# Mutations at the interface between a nanobody and a RecO domain protein

The nanobody covers a helical face and an adjoining loop of a RecO N-terminal domain-containing protein from Lentisphaeria. This surface mixes exposed glutamates with leucine, tyrosine and proline side chains.

Target sequence: MTRIRTSCIVLRQTPFRESSLIVSALAPEGRIDFLQRGARGCGKRKFPEVGLFRELAIEYRPPDAKSTFFSVRDPEVRTVFDSIALHTEPYLAACELAGFLHANTHPMVESAQTYRAFRTLLSHYTQSEEVEPWKMLVKLAFLNENGLIPEPEREEEVLLLKYLLAASQGEEEAPPLREEYRERLGQWIDRLLHHHGFRT

Starting nanobody: QVQLQESGGGLVQPGGSLRLSCAASGSDLSGGNAGWYRQAPGKQREPVAISRRTGRTIYAEPVKGRFTISRDNAQNKVYLQMNSLKPEDTAVYYCWLFNFLDVSLSWGQGTQVTVSS

Predicted structure:
């Protein structure tokens, strides 16, 4: 079967056996879990090449029957978001979201909206200490992709939702909401996630 | 209260031009997106052009290359320059403003544009 090319963002790395890493990454096609063998990501000095939050270009094949790992080769670092770690609050927010996405995304389950929202957040966090609205926008995009946002009754709310989702995708600037409104919206998003049983 | 007042409509021959103006009061244009919709007799209202708060513009396909939206935040006005008008452009044109700070949507009363020989 022909290998497929895609981009993915590393959510988690876990040591495995003597010289391998289990890498869990989010791609538009869904979560891709794979083993990183050999020098790349396996040696003590080669861990940073496939690091948390890095965007990779990869070629992959889905797991064979009875395997849980994707066959990935030629991982190439495309984008580095390491400078997020220079600011505590954005870094902690990105880590929290990576954990959320790892827990709630699945192999071969379409995640293109969520992927773009997370990438947009990481890009913003390299340039600003402001955690919101980007943290709540990733969650909103996740809910929208899963069809879990109730239809708003008011036309203004329909438009606001449209603009928020566009911002989550990097297609528009973030709406300049008053802080109290943004806080209530974030609480509402969190209640929707909890109601539907997602790990937060 | 937010009020939007359109002007500049009228009767024009095919191929002609008109410039619509929309004056806003009670809300600051710089805090929001603004644009134009139109509604022809017996049809659903449809989008025409959007001026985003950021300065970017979006046009519906039927009007691309012929219409130009612009804004003047200092005068609190939005404009629609309509060139190469066609009979299909005949409609009531409505100005709108969506203010992000208070999450409000306002509409004007509309101005008639008629393109006829």
């Amino acid at each position: 079967m022909t290998r497929i090319r895609t981009s993915c963002i590393v959510l988690r790395q876990t040591p495995f056996r003597e010289s391998s890493l289990i890498v869990s990454a989010l791609a538009p096609e869904g979560r891709i879990d794979f083993l990183q063998r050999g020098a790349r990501g396996c040696g003590k000095r080669k861990f940073p090449e496939v690091g948390l939050f890095r965007e990779l270009a990869i070629e992959y094949r889905p797991p064979d029957a009875k395997s849980t790992f994707f066959s990935v080769r030629d991982p190439e670092v495309r984008t580095v978001f390491d400078s997020i770690a220079l600011h505590t609050e954005p870094y902690l927010a990105a880590c929290e979201l990576a954990g959320f996405l790892h827990a709630n995304t699945h192999p071969m389950v379409e995640s293109a909206q969520t992927y773009r929202a997370f990438r947009t957040l990481l890009s913003h966090y390299t340039q600003s200490e402001e955690v919101e609205p980007w943290k709540m926008l990733v969650k909103l995009a996740f809910l929208n992709e899963n069809g879990l946002i109730p239809e708003p009754e008011r036309e203004e709310e329909v438009l606001l939702l449209k603009y928020l989702l566009a911002a989550s995708q990097g297609e528009e600037e973030a709406p300049p909401l008053r802080e109290e409104y943004r806080e209530r919206l974030g609480q509402w998003i969190d209640r929707l996630l909890h109601h539907h049983g997602f790990r937060t | 209260q937010v009020q939007l007042q359109e002007s500049g409509g009228g009767l024009v021959q095919p191929g002609g031009s008109l410039r619509l103006s929309c004056a806003a009061s009670g809300s600051d244009l710089s805090g929001g997106n603004a644009g134009w919709y139109r509604q022809a007799p017996g049809k659903q209202r449809e989008p025409v052009a959007i001026s985003r708060r950021t300065g970017r513009t979006i046009y519906a396909e039927p009007v691309k290359g012929r219409f130009t939206i612009s804004r003047d935040n200092a005068q609190n006005k939005v404009y629609l320059q309509m060139n190469s008008l066609k009979p299909e452009d005949t409609a009531v044109y409505y100005c709108w403003l969506f203010n992000f700070l208070d999450v409000s949507l306002s509409w004007g009363q509309g101005t008639q544009v008629t393109v006829s020989s």

On the target, Glu155, Glu156, Leu159, Leu160, Tyr163 and Tyr181 lie in helices, and the loop runs from Glu171 to Arg178. The nanobody's CDR2 faces the acidic start of this loop, while CDR3 spans the helices and the rest of the loop. Residues are numbered sequentially along each chain, not by an antibody scheme.

All structures and binding effects described here are computed rather than measured. Each mutant is made from, and compared with, the current lead, initially the starting nanobody. Mutated positions always belong to the nanobody.

## Phe100→Leu

Phe100 in CDR3 rests against the target's Tyr163, Pro175 and Pro176. With leucine there, computed binding goes down sharply, and no reliable complex emerges. Leucine is also hydrophobic, so the likely loss is the flat aromatic face, which suits tyrosine and proline rings.

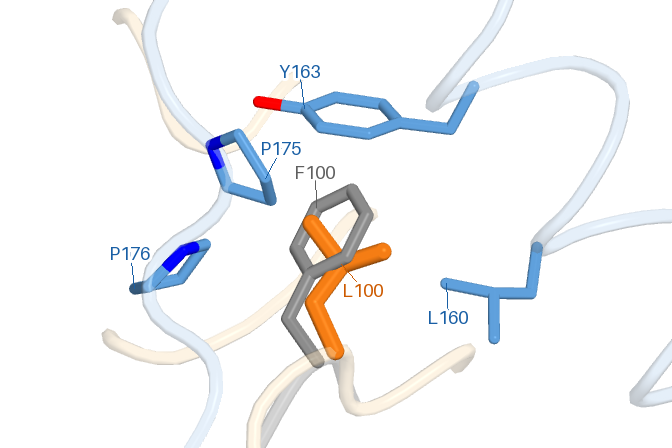
Phe100→Leu beside target Leu160, Tyr163, Pro175 and Pro176, with the old side chain in gray, the new one in orange and the target in blue. Here and below, any dashes link polar atoms that lie close in one sampled model; the text counts only contacts that most of the models share.

## Arg52→Pro, Phe100→Asn and Leu105→Val

Arg52 in CDR2 forms a salt bridge with target Glu172. In CDR3, Phe100 contacts the tyrosine and prolines, and Leu105 lies against target Glu155, Glu156 and Leu159. This mutant ranks far lower and has no dependable binding mode. A small polar residue at 100 could be enough to explain that, although proline may also distort CDR2.

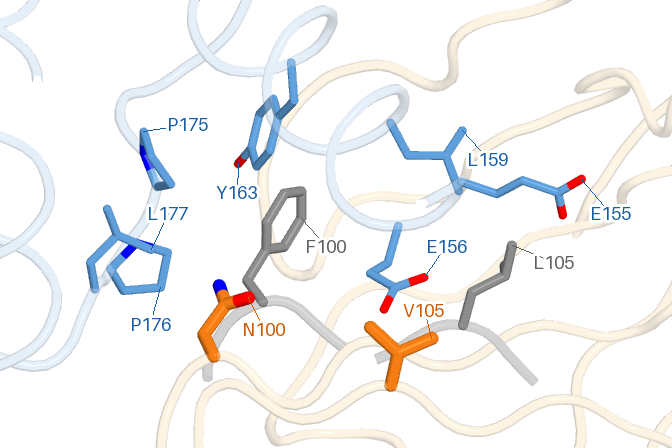
Phe100→Asn and Leu105→Val with target Glu155, Glu156, Leu159, Tyr163, Pro175 and Pro176.

## Leu101→Tyr

Leu101 in CDR3 hydrogen-bonds through its backbone to target Arg178. Tyrosine is predicted to be harmless but no improvement, and the lead stands. Tyr101 keeps a backbone hydrogen bond, which needs no particular side chain, and adds packing against Arg178 without evident benefit.

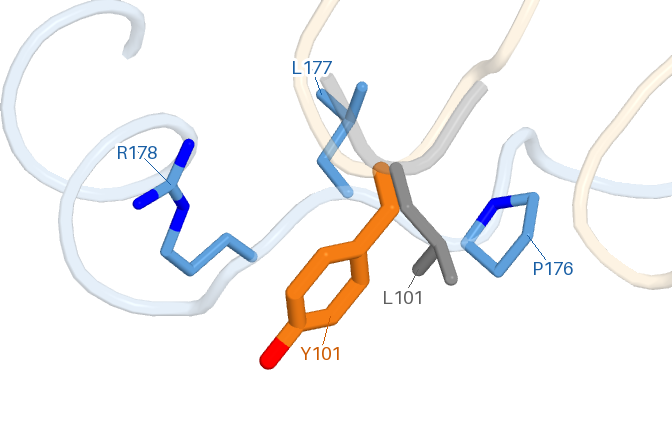
Leu101→Tyr near target Pro176, Leu177 and Arg178.

## Asn33→Val, Leu101→Tyr and Ser104→Arg

Asn33 in CDR1 only grazes target Tyr163 and Glu172, Leu101 bonds to Arg178, and Ser104 in CDR3 brushes Glu156. The predicted effect is positive, and all three mutations enter the new lead.

Val33 now packs against Tyr163, while the nanobody's Phe98 loses its contact with that ring. Tyr101 lies against target Leu177 and Arg178, and Arg104 still hardly reaches Glu156. Since tyrosine alone was neutral, the gain may come from valine's nonpolar contact or from added positive charge near an acidic surface, but neither is isolated.

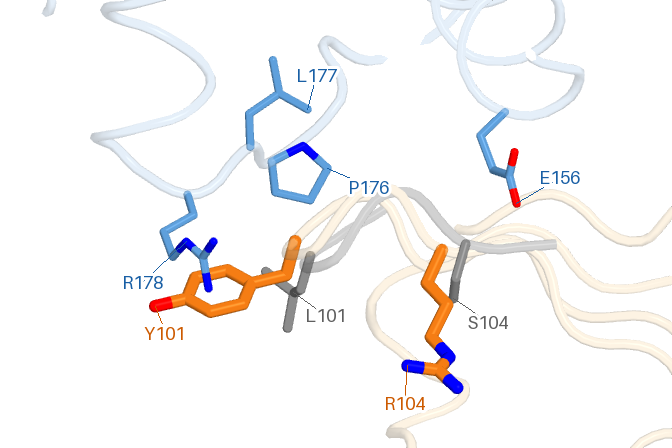
Leu101→Tyr and Ser104→Arg with target Glu156, Pro176, Leu177 and Arg178.

## Gly31→Ile

Gly31 in CDR1 makes only glancing contact with target Pro176. The isoleucine mutant ranks about level with the lead and is not adopted. Its contact is just as marginal, suggesting that this position lies at the rim of the interface.

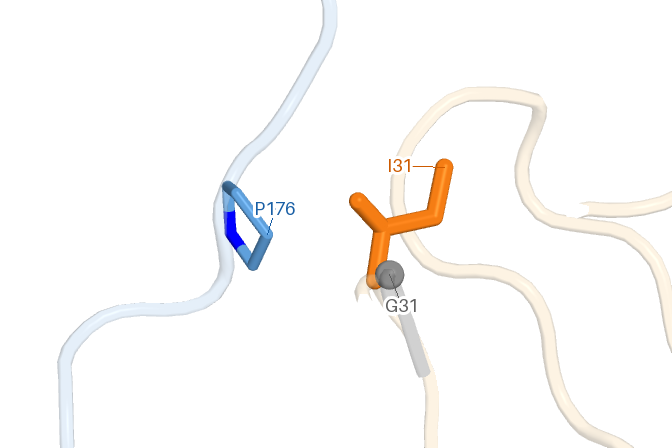
Gly31→Ile near target Pro176.

## Arg52→Asp, Asp102→Trp and Leu105→Tyr

Arg52 pairs with target Glu172, Asp102 in CDR3 has no persistent target contact, and Leu105 sits on the helix at Glu155, Glu156 and Leu159. Together the mutations are predicted to be very harmful, leaving the nanobody's placement uncertain. Aspartate would face a like charge, and the two large rings may crowd CDR3.

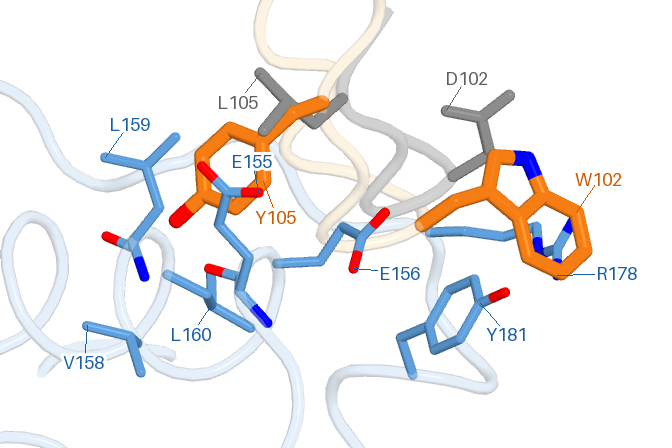
Leu105→Tyr and Asp102→Trp, overlaid on the earlier pose, with target Glu155, Glu156, Leu159, Arg178 and Tyr181.

## Gly31→Phe, Thr54→Asn and Leu105→Tyr

Gly31 skims target Pro176, Thr54 in CDR2 contacts Glu173, and Leu105 meets the helix. Computed binding falls steeply, with no convincing complex. Tyr105 is shared with the previous mutant, hinting that its ring fits the helix poorly, though it is never tested alone.

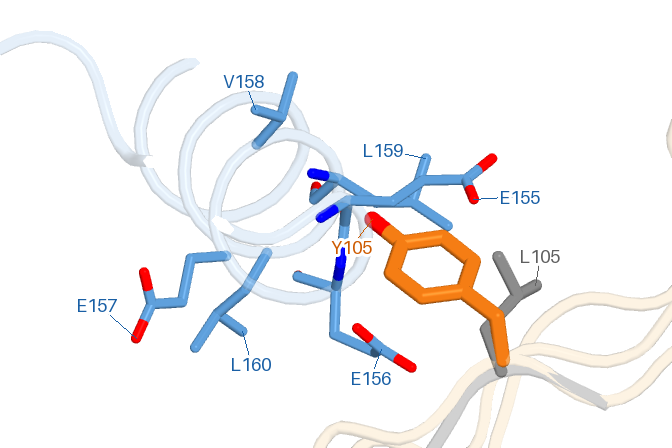
Leu105→Tyr, overlaid on the earlier pose, beside target Glu155 through Leu160.

## Ile50→Leu, Arg52→Glu and Arg104→Gly

Ile50 in CDR2 has no regular contact with the target, Arg52 bridges to Glu172, and Arg104 lies at the edge of Glu156. The predicted effect is strongly negative, and no binding mode is well defined. The mutant removes two positive charges and adds a negative one opposite an acidic loop, so repulsion is a plausible cause. Glycine may also loosen CDR3.

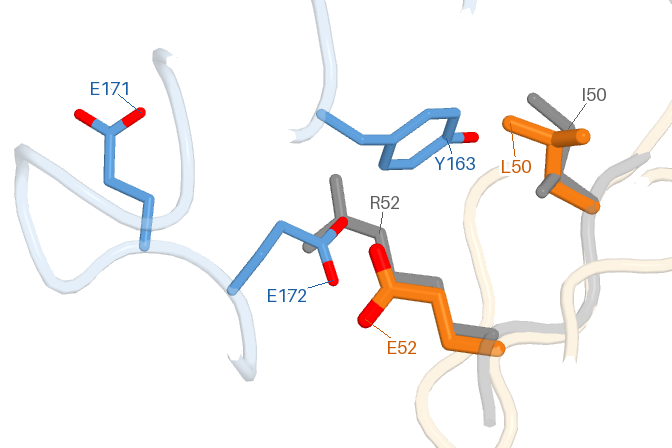
Arg52→Glu and Ile50→Leu, overlaid on the earlier pose, with target Tyr163, Glu171 and Glu172.

## Val33→Ala, Arg53→Ser and Phe100→Tyr

Val33 and Phe100 both touch target Tyr163, and Phe100 also covers the two prolines. Arg53 in CDR2 forms a salt bridge with Glu173 and leans on Pro176. The mutant ranks much lower and cannot be positioned reliably. Alanine offers less packing surface, serine cannot form the salt bridge, and tyrosine brings a hydroxyl into a largely nonpolar site. Any of these could contribute.

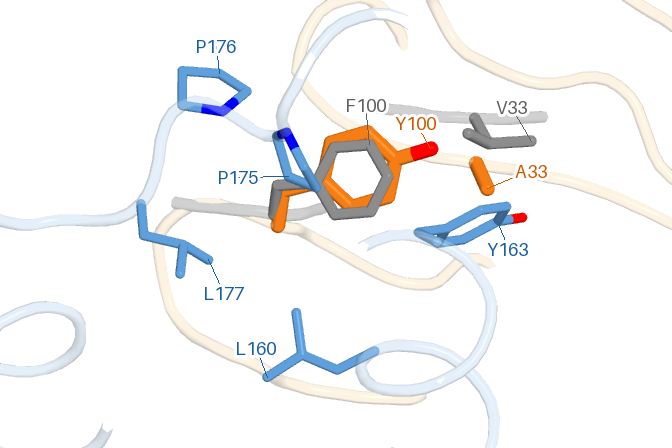
Phe100→Tyr and Val33→Ala with target Leu160, Tyr163, Pro175 and Pro176.

## Tyr101→Gly

Tyr101 lies along target Leu177 and Arg178. Glycine is predicted to be harmful, and it barely reaches Pro176 and Arg178. Because leucine and tyrosine performed alike, the position probably needs a side chain of some bulk, either for packing or to restrain the backbone.

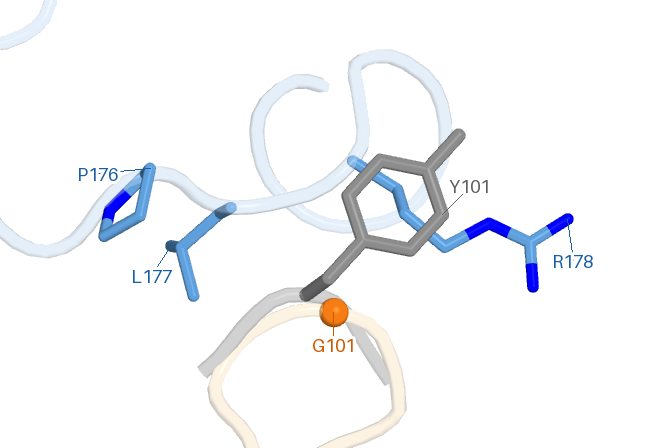
Tyr101→Gly near target Pro176, Leu177 and Arg178.

## Phe100→Val, Val103→Leu and Leu105→Ile

In CDR3, Phe100 contacts target Tyr163 and both prolines, Val103 touches Leu160 and Tyr181, and Leu105 meets Glu155, Glu156 and Leu159. Computed binding goes down, although the complex remains defined.

Val100 keeps Tyr163 and Pro176 but loses Pro175. Leu103 adds target Leu177, Ile105 retains leucine's partners, and the nanobody's Trp96 gains Leu159. The extra contacts apparently do not compensate for the missing ring. They also leave unexplained why this mutant fares less badly than Phe100→Leu.

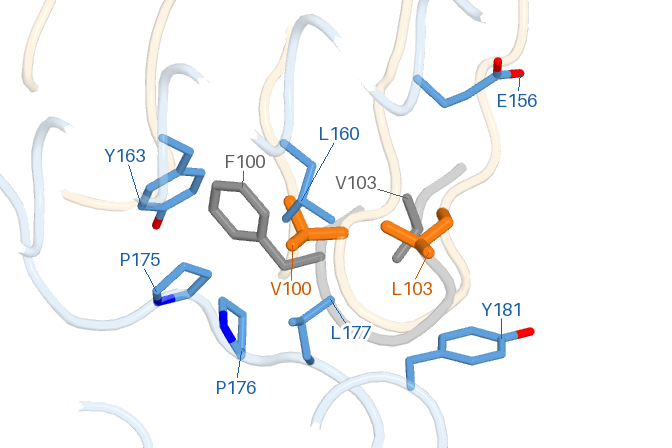
Phe100→Val and Val103→Leu with target Leu160, Tyr163, Pro175, Pro176, Leu177 and Tyr181.

## Arg53→Ser, Phe98→Leu and Phe100→Tyr

Arg53 engages target Glu173 and Pro176, Phe98 in CDR3 covers Glu156, Leu159 and Leu160, and Phe100 sits among the tyrosine and prolines. The predicted effect is severely negative, with no trustworthy complex. Ser53 and Tyr100 have now appeared together in two poor mutants, which casts suspicion on the pair without separating them or revealing the cost of Leu98.

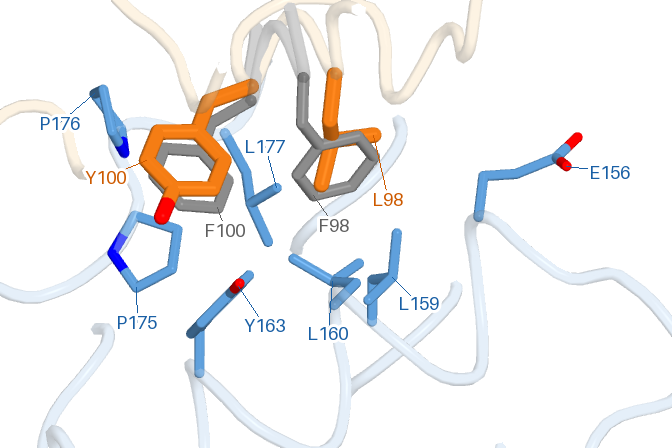
Phe100→Tyr and Phe98→Leu with target Glu156, Leu159, Leu160, Tyr163, Pro175 and Pro176.

## Thr54→Ser, Ile58→Asp and Leu105→Gln

Thr54 rests on target Glu173, Ile58 in CDR2 makes no lasting target contact, and Leu105 lies against Glu155, Glu156 and Leu159. This mutant ranks higher and becomes the lead.

Ser54 hydrogen-bonds to Glu172, and Gln105 hydrogen-bonds to Glu155 while still touching Glu156. Asp58 stays clear of the target. Elsewhere, Trp96 gains contact with target Leu159, and Phe100 with Leu160. Hydrogen-bond donors plausibly suit the exposed carboxylates, but the credit belongs to the set.

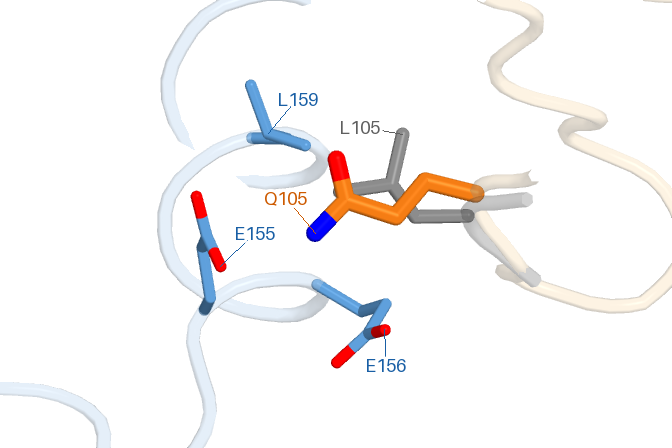
Leu105→Gln beside target Glu155, Glu156 and Leu159.

## Phe100→Lys

Phe100 now contacts target Leu160 as well as Tyr163, Pro175 and Pro176. Lysine is predicted to be highly harmful and yields no credible binding mode. Despite the glutamates nearby, this patch is mostly nonpolar, and a flexible charged chain is probably a poor substitute for the ring.

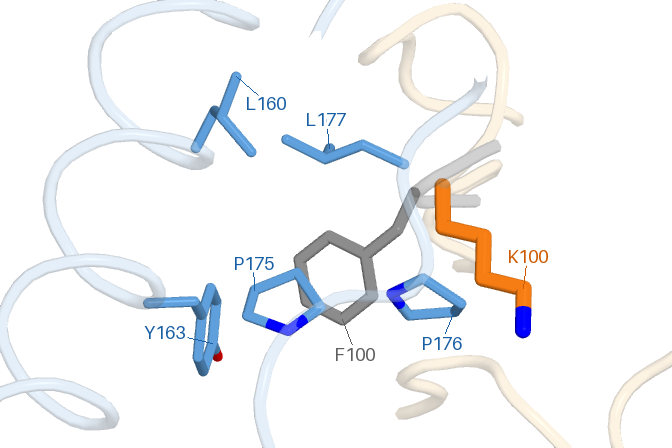
Phe100→Lys, overlaid on the earlier pose, with target Leu160, Tyr163, Pro175 and Pro176.

## Arg52→Thr

Arg52 packs against target Glu172 and forms a salt bridge with it. With threonine, computed binding goes up, and the mutation is carried forward. Thr52 keeps the packing and hydrogen-bonds to the same glutamate. A positive charge is therefore dispensable here, and a short donor may hold the carboxylate with less loss of flexibility. The proline, aspartate and glutamate tried earlier would not normally donate such a bond.

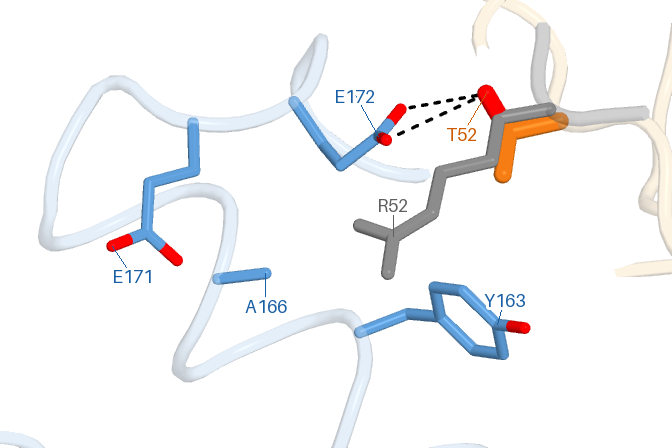
Arg52→Thr with target Tyr163, Glu171 and Glu172.

## Gly31→Ile in the Thr52 background

Gly31 still only brushes target Pro176. Isoleucine leaves computed binding essentially unchanged, so glycine stays. Ile31 makes no closer contact, and Tyr101 picks up target Leu177 without a clear gain, again suggesting that position 31 is peripheral.

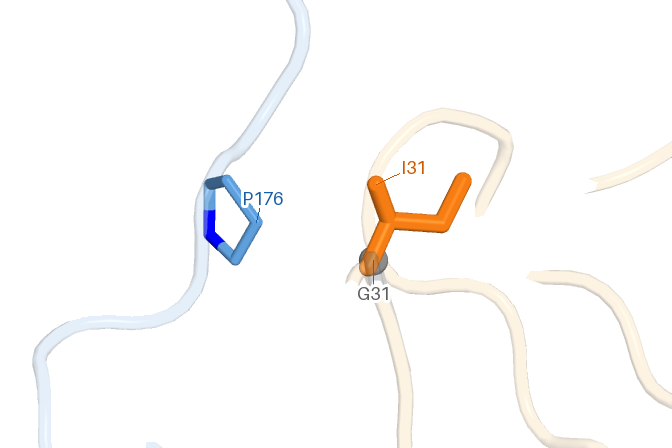
Gly31→Ile near target Pro176.

## The resulting design and what the target favors

The best design is the Arg52→Thr mutant, which ranks far higher than the starting nanobody and has a confidently predicted interface. It also carries Asn33→Val, Thr54→Ser, Ile58→Asp, Leu101→Tyr, Ser104→Arg and Leu105→Gln.

Final nanobody: QVQLQESGGGLVQPGGSLRLSCAASGSDLSGGVAGWYRQAPGKQREPVAISTRSGRTDYAEPVKGRFTISRDNAQNKVYLQMNSLKPEDTAVYYCWLFNFYDVRQSWGQGTQVTVSS

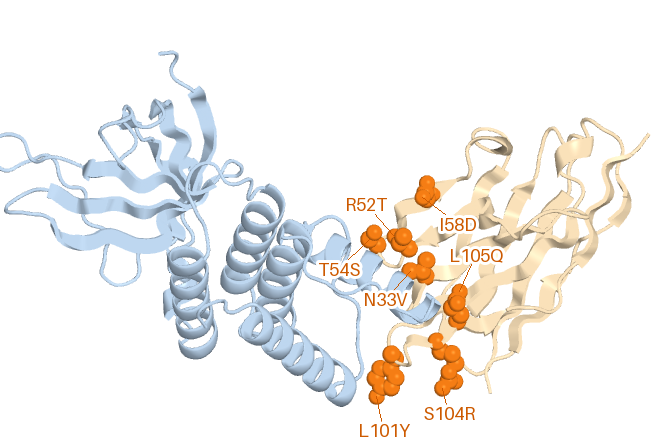
The final complex, with the target in pale blue, the nanobody in pale orange and side chains that differ from the start as orange spheres.

The predictions favor a hydrophobic center bordered by polar partners for the target's glutamates. Phenylalanine at nanobody position 100 is the clearest preference, lying against target Leu160, Tyr163, Pro175 and Pro176. Every mutant that replaces it ranks lower. Around it, Val33 meets Tyr163, Trp96 and Phe98 cover the helix near Leu159, and Val103 reaches Leu160 and Tyr181, although none is tested singly. Position 101, beside Arg178, accepts leucine or tyrosine.

At the acidic loop, the favored arrangement has the small hydroxyl residues Thr52 and Ser54 bonding to target Glu172, which also forms a salt bridge with the nanobody's Arg56. Arg53 pairs with Glu173 and hydrogen-bonds to the backbone of Ala174. On the helix, Gln105 supplies a flexible donor for Glu155.

The predictions argue most directly against replacing Phe100 or reducing position 101 to glycine, and isoleucine at 31 offers no gain. Acidic residues or proline at 52, serine at 53 and tyrosine at 105 also appear best avoided, though that evidence comes only from combined mutations.